Student: An aspartate in one of the target's loops sits amid several side chains of this nanobody. The target is Immunity protein 7 of a polymorphic toxin system from Oryzihumus leptocrescens: MPAGGHPDPTAYRAVEGRLRAATDRGAVLDDPSDTELLGLLEDIDAGEGSCLIVERLDDRSGQTYVQVLRTEADPGWEVEHRAGSPERHFHTVVGDIESAHHLVAGWALDRPDWLGSVPWTRVEFNP

The starting nanobody is: EVQLVESGGGLVQAGGSLRLSCVASGITLGFRALAWYRQPPGNERDWVATIIRSSTSYADSVKGRFTVSRDNAKNTLYLQMNSLEPEDTATYYCWDIRKNIWGQGTLVTVSS

Predicted complex (target, then binder):
């Protein structure tokens, strides 16, 4: 496949919109669909793991991702997203799997309504 | 290169306590999703606990006895294990979920 000149290290690893979903039970899906993201959350809701992370791999710093933790606290789903740096890390809590899925899939598939659908709190990281 | 190094394992009597450490290098642990797993002798690795930032989840078998915490200044994840039982005997691993990076493990042996 021609690449317009010699390989650029960024181009050989560049992935437009490429996503990686991973769970704490060891599942890994590249470029997951809406339905696959729901399936991972359903596994977690059923007790097969507790967290899902979806990362945008084109940000090589690793600072662009969404993460979900199923907790026993009420409400039971913590969702966080990081928008490129530790200073842009946001947290919310939702009470059901449909809401968690809306946020995760909305973020992953770049939908227009997820960000404004819940109140986000900016989280400060202080080492 | 990213490394996770566990320590703090050893021999302990049933009912005793140990604190395991996982020191990271090459990454800042910060808000990263991390997990503890354990592998009993001759068995598969079992999930123990997960931490994301400050929120935690635990396997039913360890709830109330084990606590995960992190010290960001030391870039270290901890597993405090109390009321240890012989069934807790295992090699304990910390795991960076996103990078799929495991530590070398630290052996905990609980004698009855």
């Amino acid at each position: 496949m021609p690449a317009g000149g010699h390989p650029d290290p960024t181009a050989y690893r560049a992935v437009e919109g490429r996503l990686r979903a991973a769970t704490d039970r060891g599942a890994v899906l590249d470029d997951p669909s809406d339905t696959e993201l729901l399936g991972l959350l359903e596994d977690i809701d059923a007790g097969e793991g507790s967290c899902l992370i979806v990362e945008r791999l084109d940000d090589r710093s690793g600072q662009t991702y969404v993460q979900v933790l199923r907790t026993e606290a009420d409400p039971g789903w913590e969702v966080e997203h990081r928008a490129g740096s530790p200073e842009r890390h946001f947290h919310t809590v939702v009470g059901d799997i449909e809401s968690a899925h809306h946020l995760v899939a909305g973020w992953a598939l770049d939908r227009p309504d997820w960000l404004g659908s819940v109140p986000w709190t900016r989280v400060e990281f202080n080492p | 290169e990213v490394q996770l190094v566990e320590s703090g394992g050893g021999l302990v009597q049933a009912g005793g306590s140990l604190r395991l450490s996982c020191v990271a290098s090459g990454i800042t642990l910060g808000f990263r999703a991390l997990a503890w797993y354990r592998q009993p002798p001759g068995n598969e690795r079992d999930w123990v606990a997960t931490i994301i930032r400050s929120s935690t989840s635990y396997a039913d078998s360890v709830k109330g006895r084990f606590t995960v915490s992190r010290d960001n200044a030391k870039n270290t994840l901890y597993l405090q294990m109390n009321s240890l039982e012989p069934e807790d005997t295992a090699t304990y691993y910390c795991w960076d979920i996103r990078k799929n990076i495991w530590g070398q493990g630290t052996l905990v042996t609980v004698s009855s």

What holds them together?

Tutor: All structures and binding effects here are computed, not observed. Numbering runs sequentially along each chain, with no antibody scheme. That aspartate, target D24, meets binder Y37, T50, W95 and I97. Binder I52 lies against target C51, Q67 and L69, while binder R53 and R98 pair with target E80 and E55. Substitutions are always in the binder, and each design is compared with its parent, the best so far.

Student: Might A33Q with S55D make a weaker binder?

Tutor: Yes, a much weaker one is predicted. In the parent, A33 rests on target I53, and S55 hydrogen-bonds to target E78. The variant has no reliable pose. Glutamine may crowd I53, or aspartate may repel E78, but their effects can't be separated.

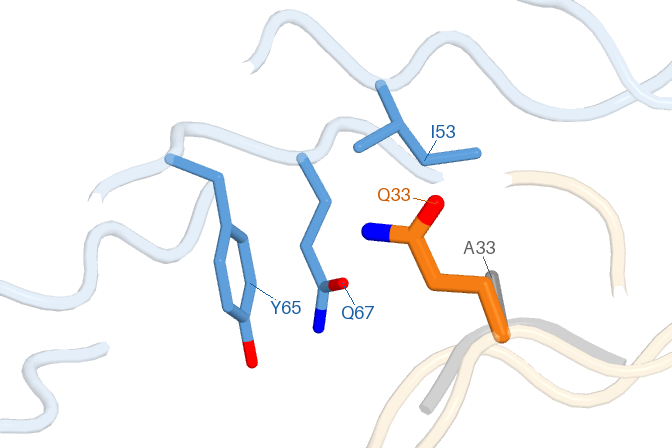
A33Q laid onto the parent's pose near target I53, Y65 and Q67, with the old side chain gray, the new one orange and target residues blue. The close-ups each come from a single predicted structure, whose polar contacts are dashed; the text follows the consensus of the predictions, so the two can differ.

Student: Would F31R with I52T disrupt binding?

Tutor: Yes, severely, the prediction says. F31 in CDR1 lies against target H89, V123 and F125, and I52 in CDR2 covers target C51 and L69. Both substitutions give up hydrophobic surface, which may be why no convincing complex emerges.

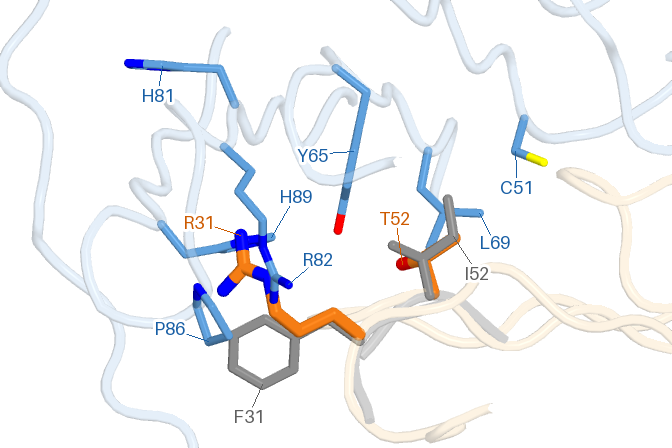
F31R and I52T laid onto the parent's pose, with target C51, L69, R82 and H89.

Student: Tell me plainly whether T50L with I97L helps or harms.

Tutor: It harms predicted binding greatly. T50 hydrogen-bonds to target D24, and I97 nestles against target A22, D24 and I53. Leucine cannot make threonine's hydrogen bond and branches differently from isoleucine. Either could matter, and the variant's placement is too uncertain to tell.

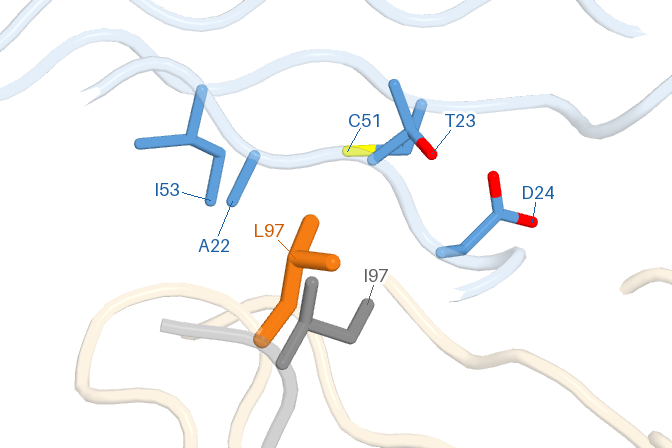
I97L beside target A22, D24 and I53.

Student: Is binding diminished with T56W and S57W?

Tutor: Yes, predicted binding falls sharply. Both CDR2 residues only graze the target, around L69. Two tryptophans may be too bulky for that edge, though there is no dependable pose to confirm it.

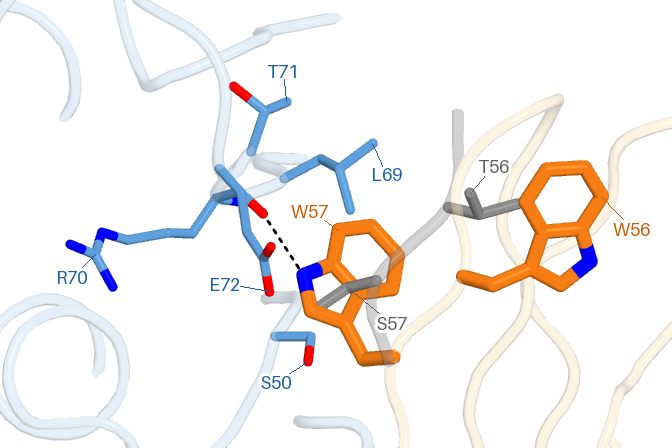
T56W and S57W near target S50, L69 and R70.

Student: How would you characterise the impact of S57T?

Tutor: The modelled bound state is stabilised. Serine merely brushes target S50, L69 and R70, whereas threonine hydrogen-bonds to S50 and packs against S50 and L69. Its extra methyl probably fills a little space and orients the hydroxyl. This design becomes the parent.

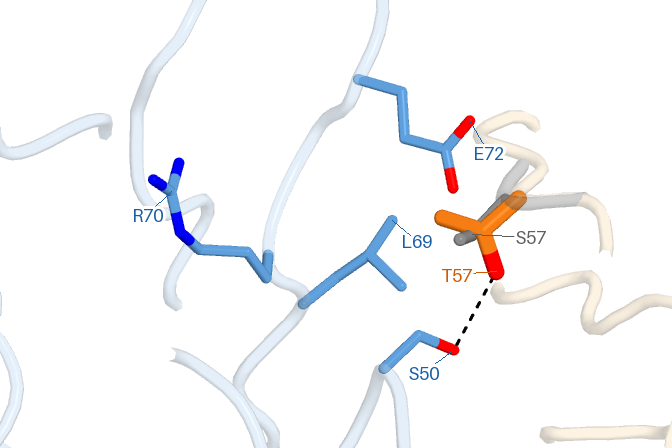
S57T with target S50, L69 and R70.

Student: Do T57K and W95H make it weaker?

Tutor: Yes, far weaker in the prediction. Lysine reaches target E72 and the backbone of target R70, but loses the hydrogen bond to S50. In CDR3, W95 lies on target D24 and G26, while histidine makes no lasting contact. The new contacts apparently can't repay those losses.

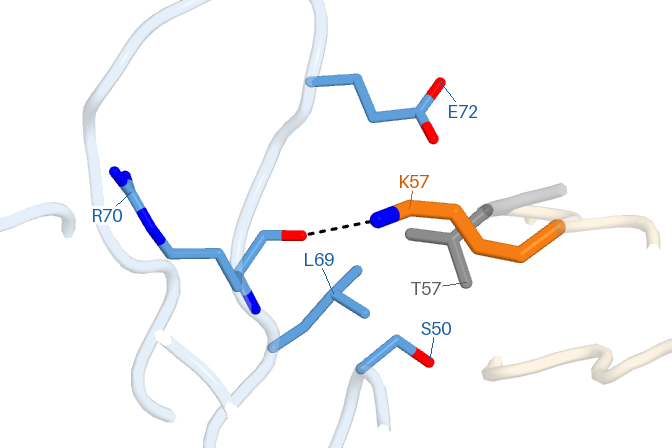
T57K among target S50, R70 and E72.

Student: Would F31L with T50G disrupt binding?

Tutor: Yes, the computed loss is large. In this parent, F31 touches target R82, P86 and F125. Leucine offers less surface, and glycine removes the hydroxyl that bonds to target D24. With no trustworthy pose, I can't apportion the blame.

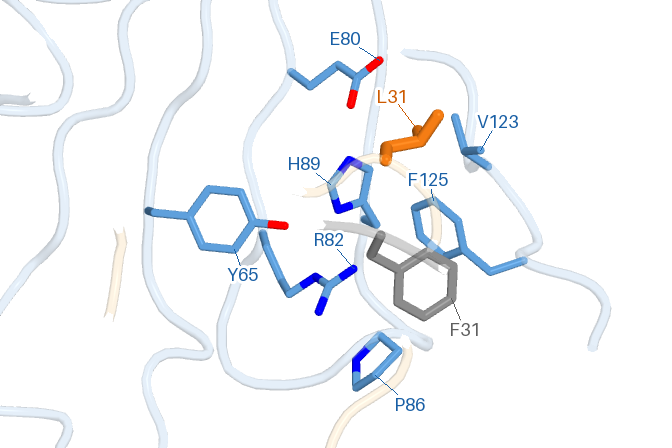
F31L near target R82, P86 and F125.

Student: Does I97Y help or harm?

Tutor: It does great harm to predicted binding. I97 fits against target D24 and I53, and with tyrosine the binder finds no convincing position. This is a lone substitution, so I infer that the spot has little room for a large ring.

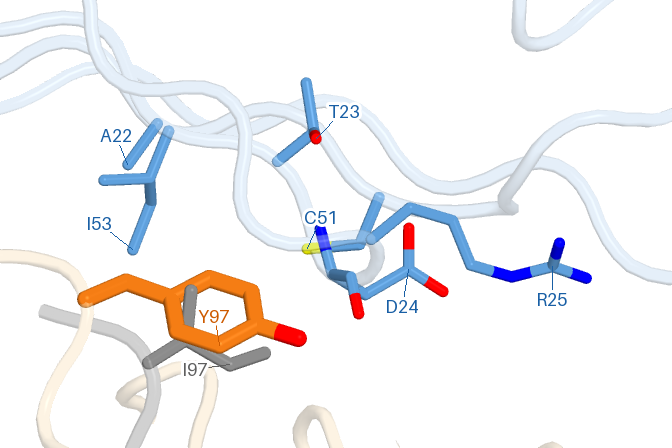
I97Y beside target D24 and I53.

Student: Is binding diminished with S55N?

Tutor: Yes, predicted binding drops. Asparagine keeps serine's hydrogen bond to target E78 and adds contact with target L69, while binder T57 loses its own contact with L69. That trade doesn't clearly explain the drop.

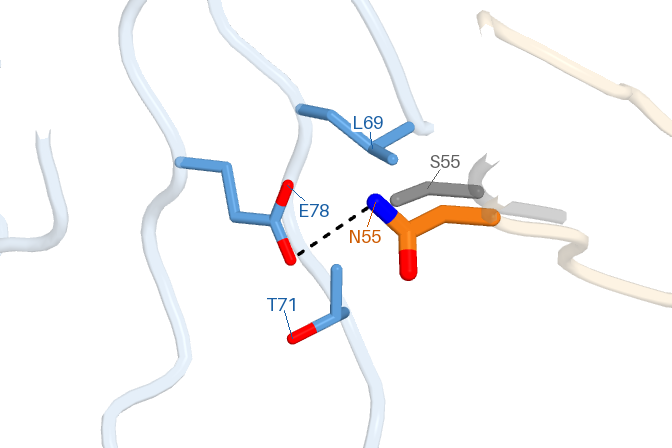
S55N with target L69 and E78.

Student: What do W95Q and K99L do to the bound state?

Tutor: They strongly destabilise it in the model. Glutamine only skims target D24 and G26, where tryptophan packs, and position 99 has no stable contact either way. Binder Y37 gains contact with target R25, but I52 leaves target Q67. Losing the broad ring is a plausible cause, though neither design that replaces W95 does so alone.

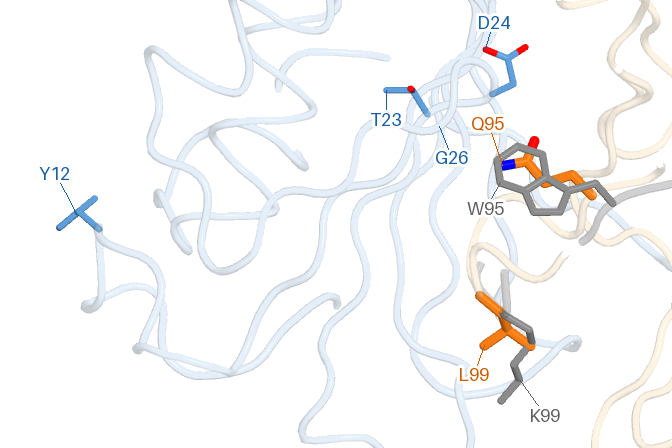
W95Q and K99L, with target T23, D24 and G26.

Student: Might F31Y with T57S make a weaker binder?

Tutor: Yes, a weaker one is expected. Tyrosine keeps target F125 but loses R82 and P86. Serine gives up the hydrogen bond to target S50, and binder D60 sits near the like-charged target E72. Undoing the earlier threonine gain probably contributes.

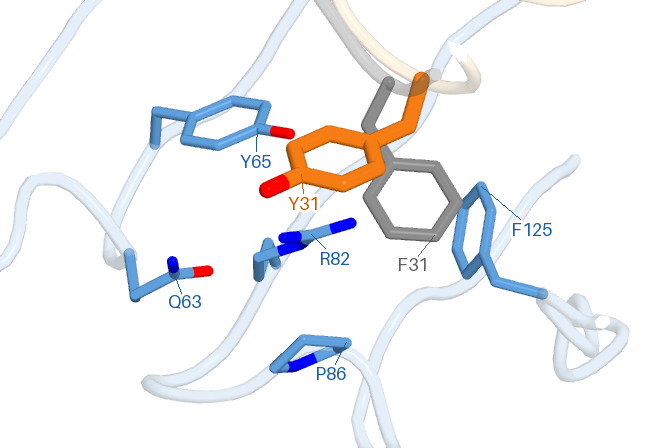
F31Y near target R82, P86 and F125.

Student: Would R53Q with N100M disrupt binding?

Tutor: Yes, heavily, as modelled, and the binder shifts position. R53 forms a salt bridge with target E80 and lies along target V123 and F125, of which glutamine keeps only F125. Methionine finds target V28, where asparagine has no steady partner. I suspect the lost charge pair, without proof.

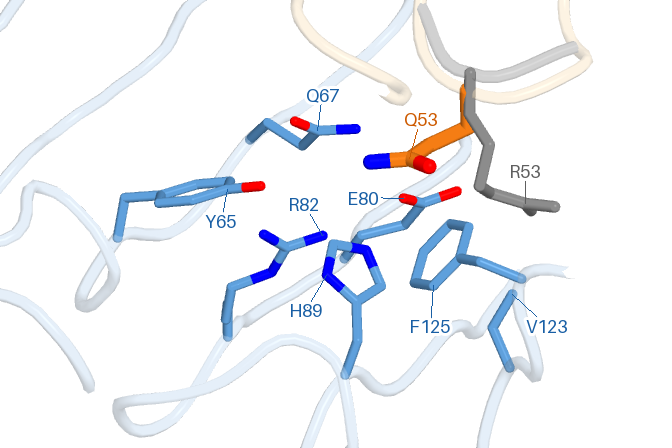
R53Q with target E80, V123 and F125.

Student: Does A33P with S55R help or harm?

Tutor: It helps predicted binding. Proline rests on target I53 as alanine does, and may stiffen CDR1. Arginine replaces serine's hydrogen bond to target E78 with a salt bridge and lies along target L69. Binder I97 leaves I53, and T57 trades L69 for target T71. The salt bridge is an appealing explanation, but the credit belongs to the pair, and both carry into the new parent.

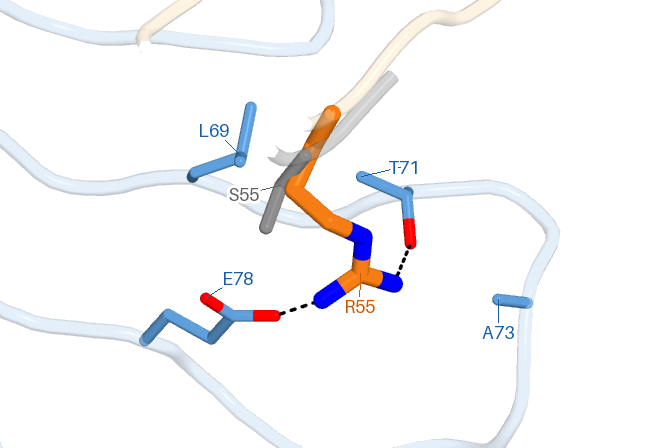
S55R with target L69, T71 and E78.

Student: Is binding diminished with R55I?

Tutor: Yes, greatly, according to the prediction. Isoleucine still touches target L69 but offers E78 nothing, and binder R98 also loses its salt bridge to target E55. Hydrophobic contact seems insufficient at position 55, and since asparagine also falls short, a long, positive side chain looks best suited.

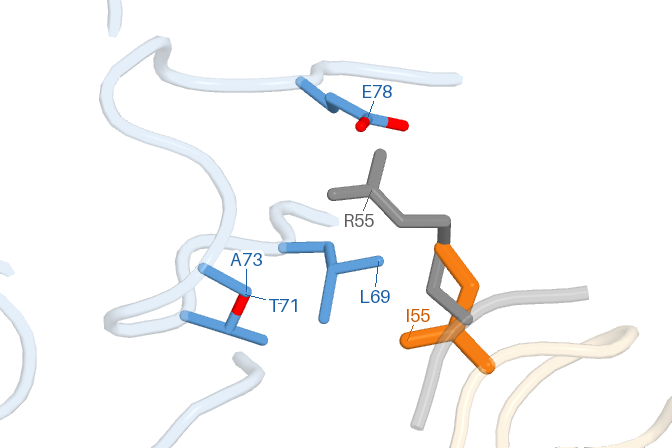
R55I beside target L69 and E78.

Student: How does G30R affect the bound state?

Tutor: The computed bound state is essentially unaltered. Glycine has no regular partner, and arginine hydrogen-bonds to the backbone of target N126. An exposed bond near the chain's end may be worth little, so the parent stays.

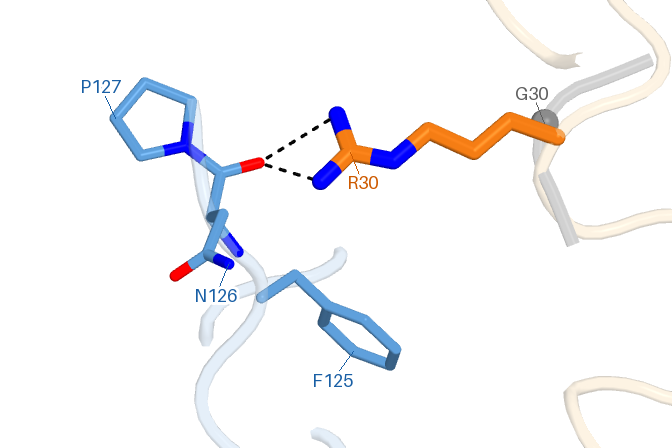
G30R near target F125, N126 and P127.

Student: Do T28D and F31D make it weaker?

Tutor: Not weaker; it is predicted to be stronger. Position 28 has no persistent contact before or after. In this parent F31 packs only on target F125, and aspartate keeps that contact while adding a salt bridge to target R82. That pairing is the likely benefit, though D28 could contribute indirectly. Both are kept.

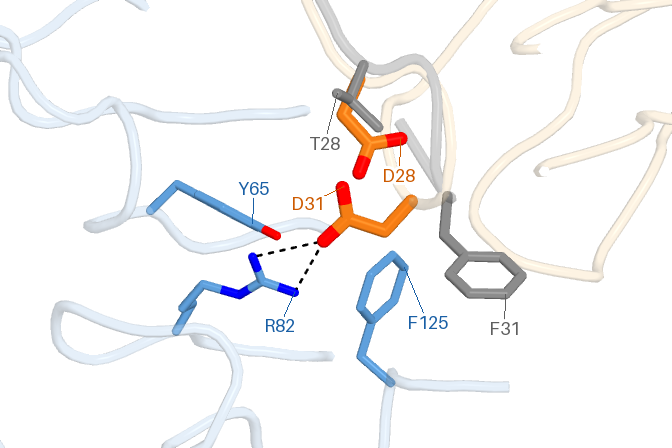
T28D and F31D, with target Y65, R82 and F125.

Student: Which design is best overall?

Tutor: That one, carrying T28D, F31D, A33P, S55R and S57T. Its modelled interface is confident, and its predicted binding is far better than the start's: EVQLVESGGGLVQAGGSLRLSCVASGIDLGDRPLAWYRQPPGNERDWVATIIRSRTTYADSVKGRFTVSRDNAKNTLYLQMNSLEPEDTATYYCWDIRKNIWGQGTLVTVSS

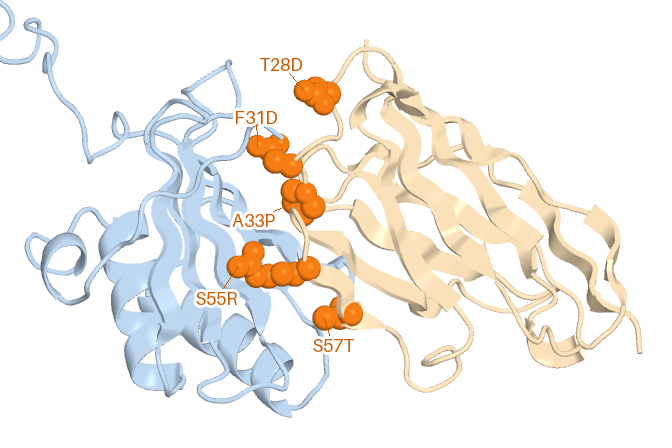
The final complex, with the target pale blue, the binder pale orange and side chains that differ from the start as orange spheres.

Student: So what does this target want from a binder?

Tutor: The predictions favor complementary charges: binder R53, R55 and R98 facing target E80, E78 and E55, binder K63 facing target E72, and binder D31 facing target R82. Around target D24, they favor keeping the hydrogen bonds from Y37 and T50, the broad ring of W95 and the compact I97. Binder I52 supplies hydrophobic contact with target C51 and L69, P33 rests on target I53, and T57 offers target S50 a small hydrogen-bonding partner.

They disfavor tyrosine at binder position 97, and isoleucine or asparagine at 55. With less certainty, because these substitutions come in pairs, they also disfavor bulk at 56 and 57, smaller polar residues at 52 and 95, and removing the hydroxyl at 50 or the charge at 53.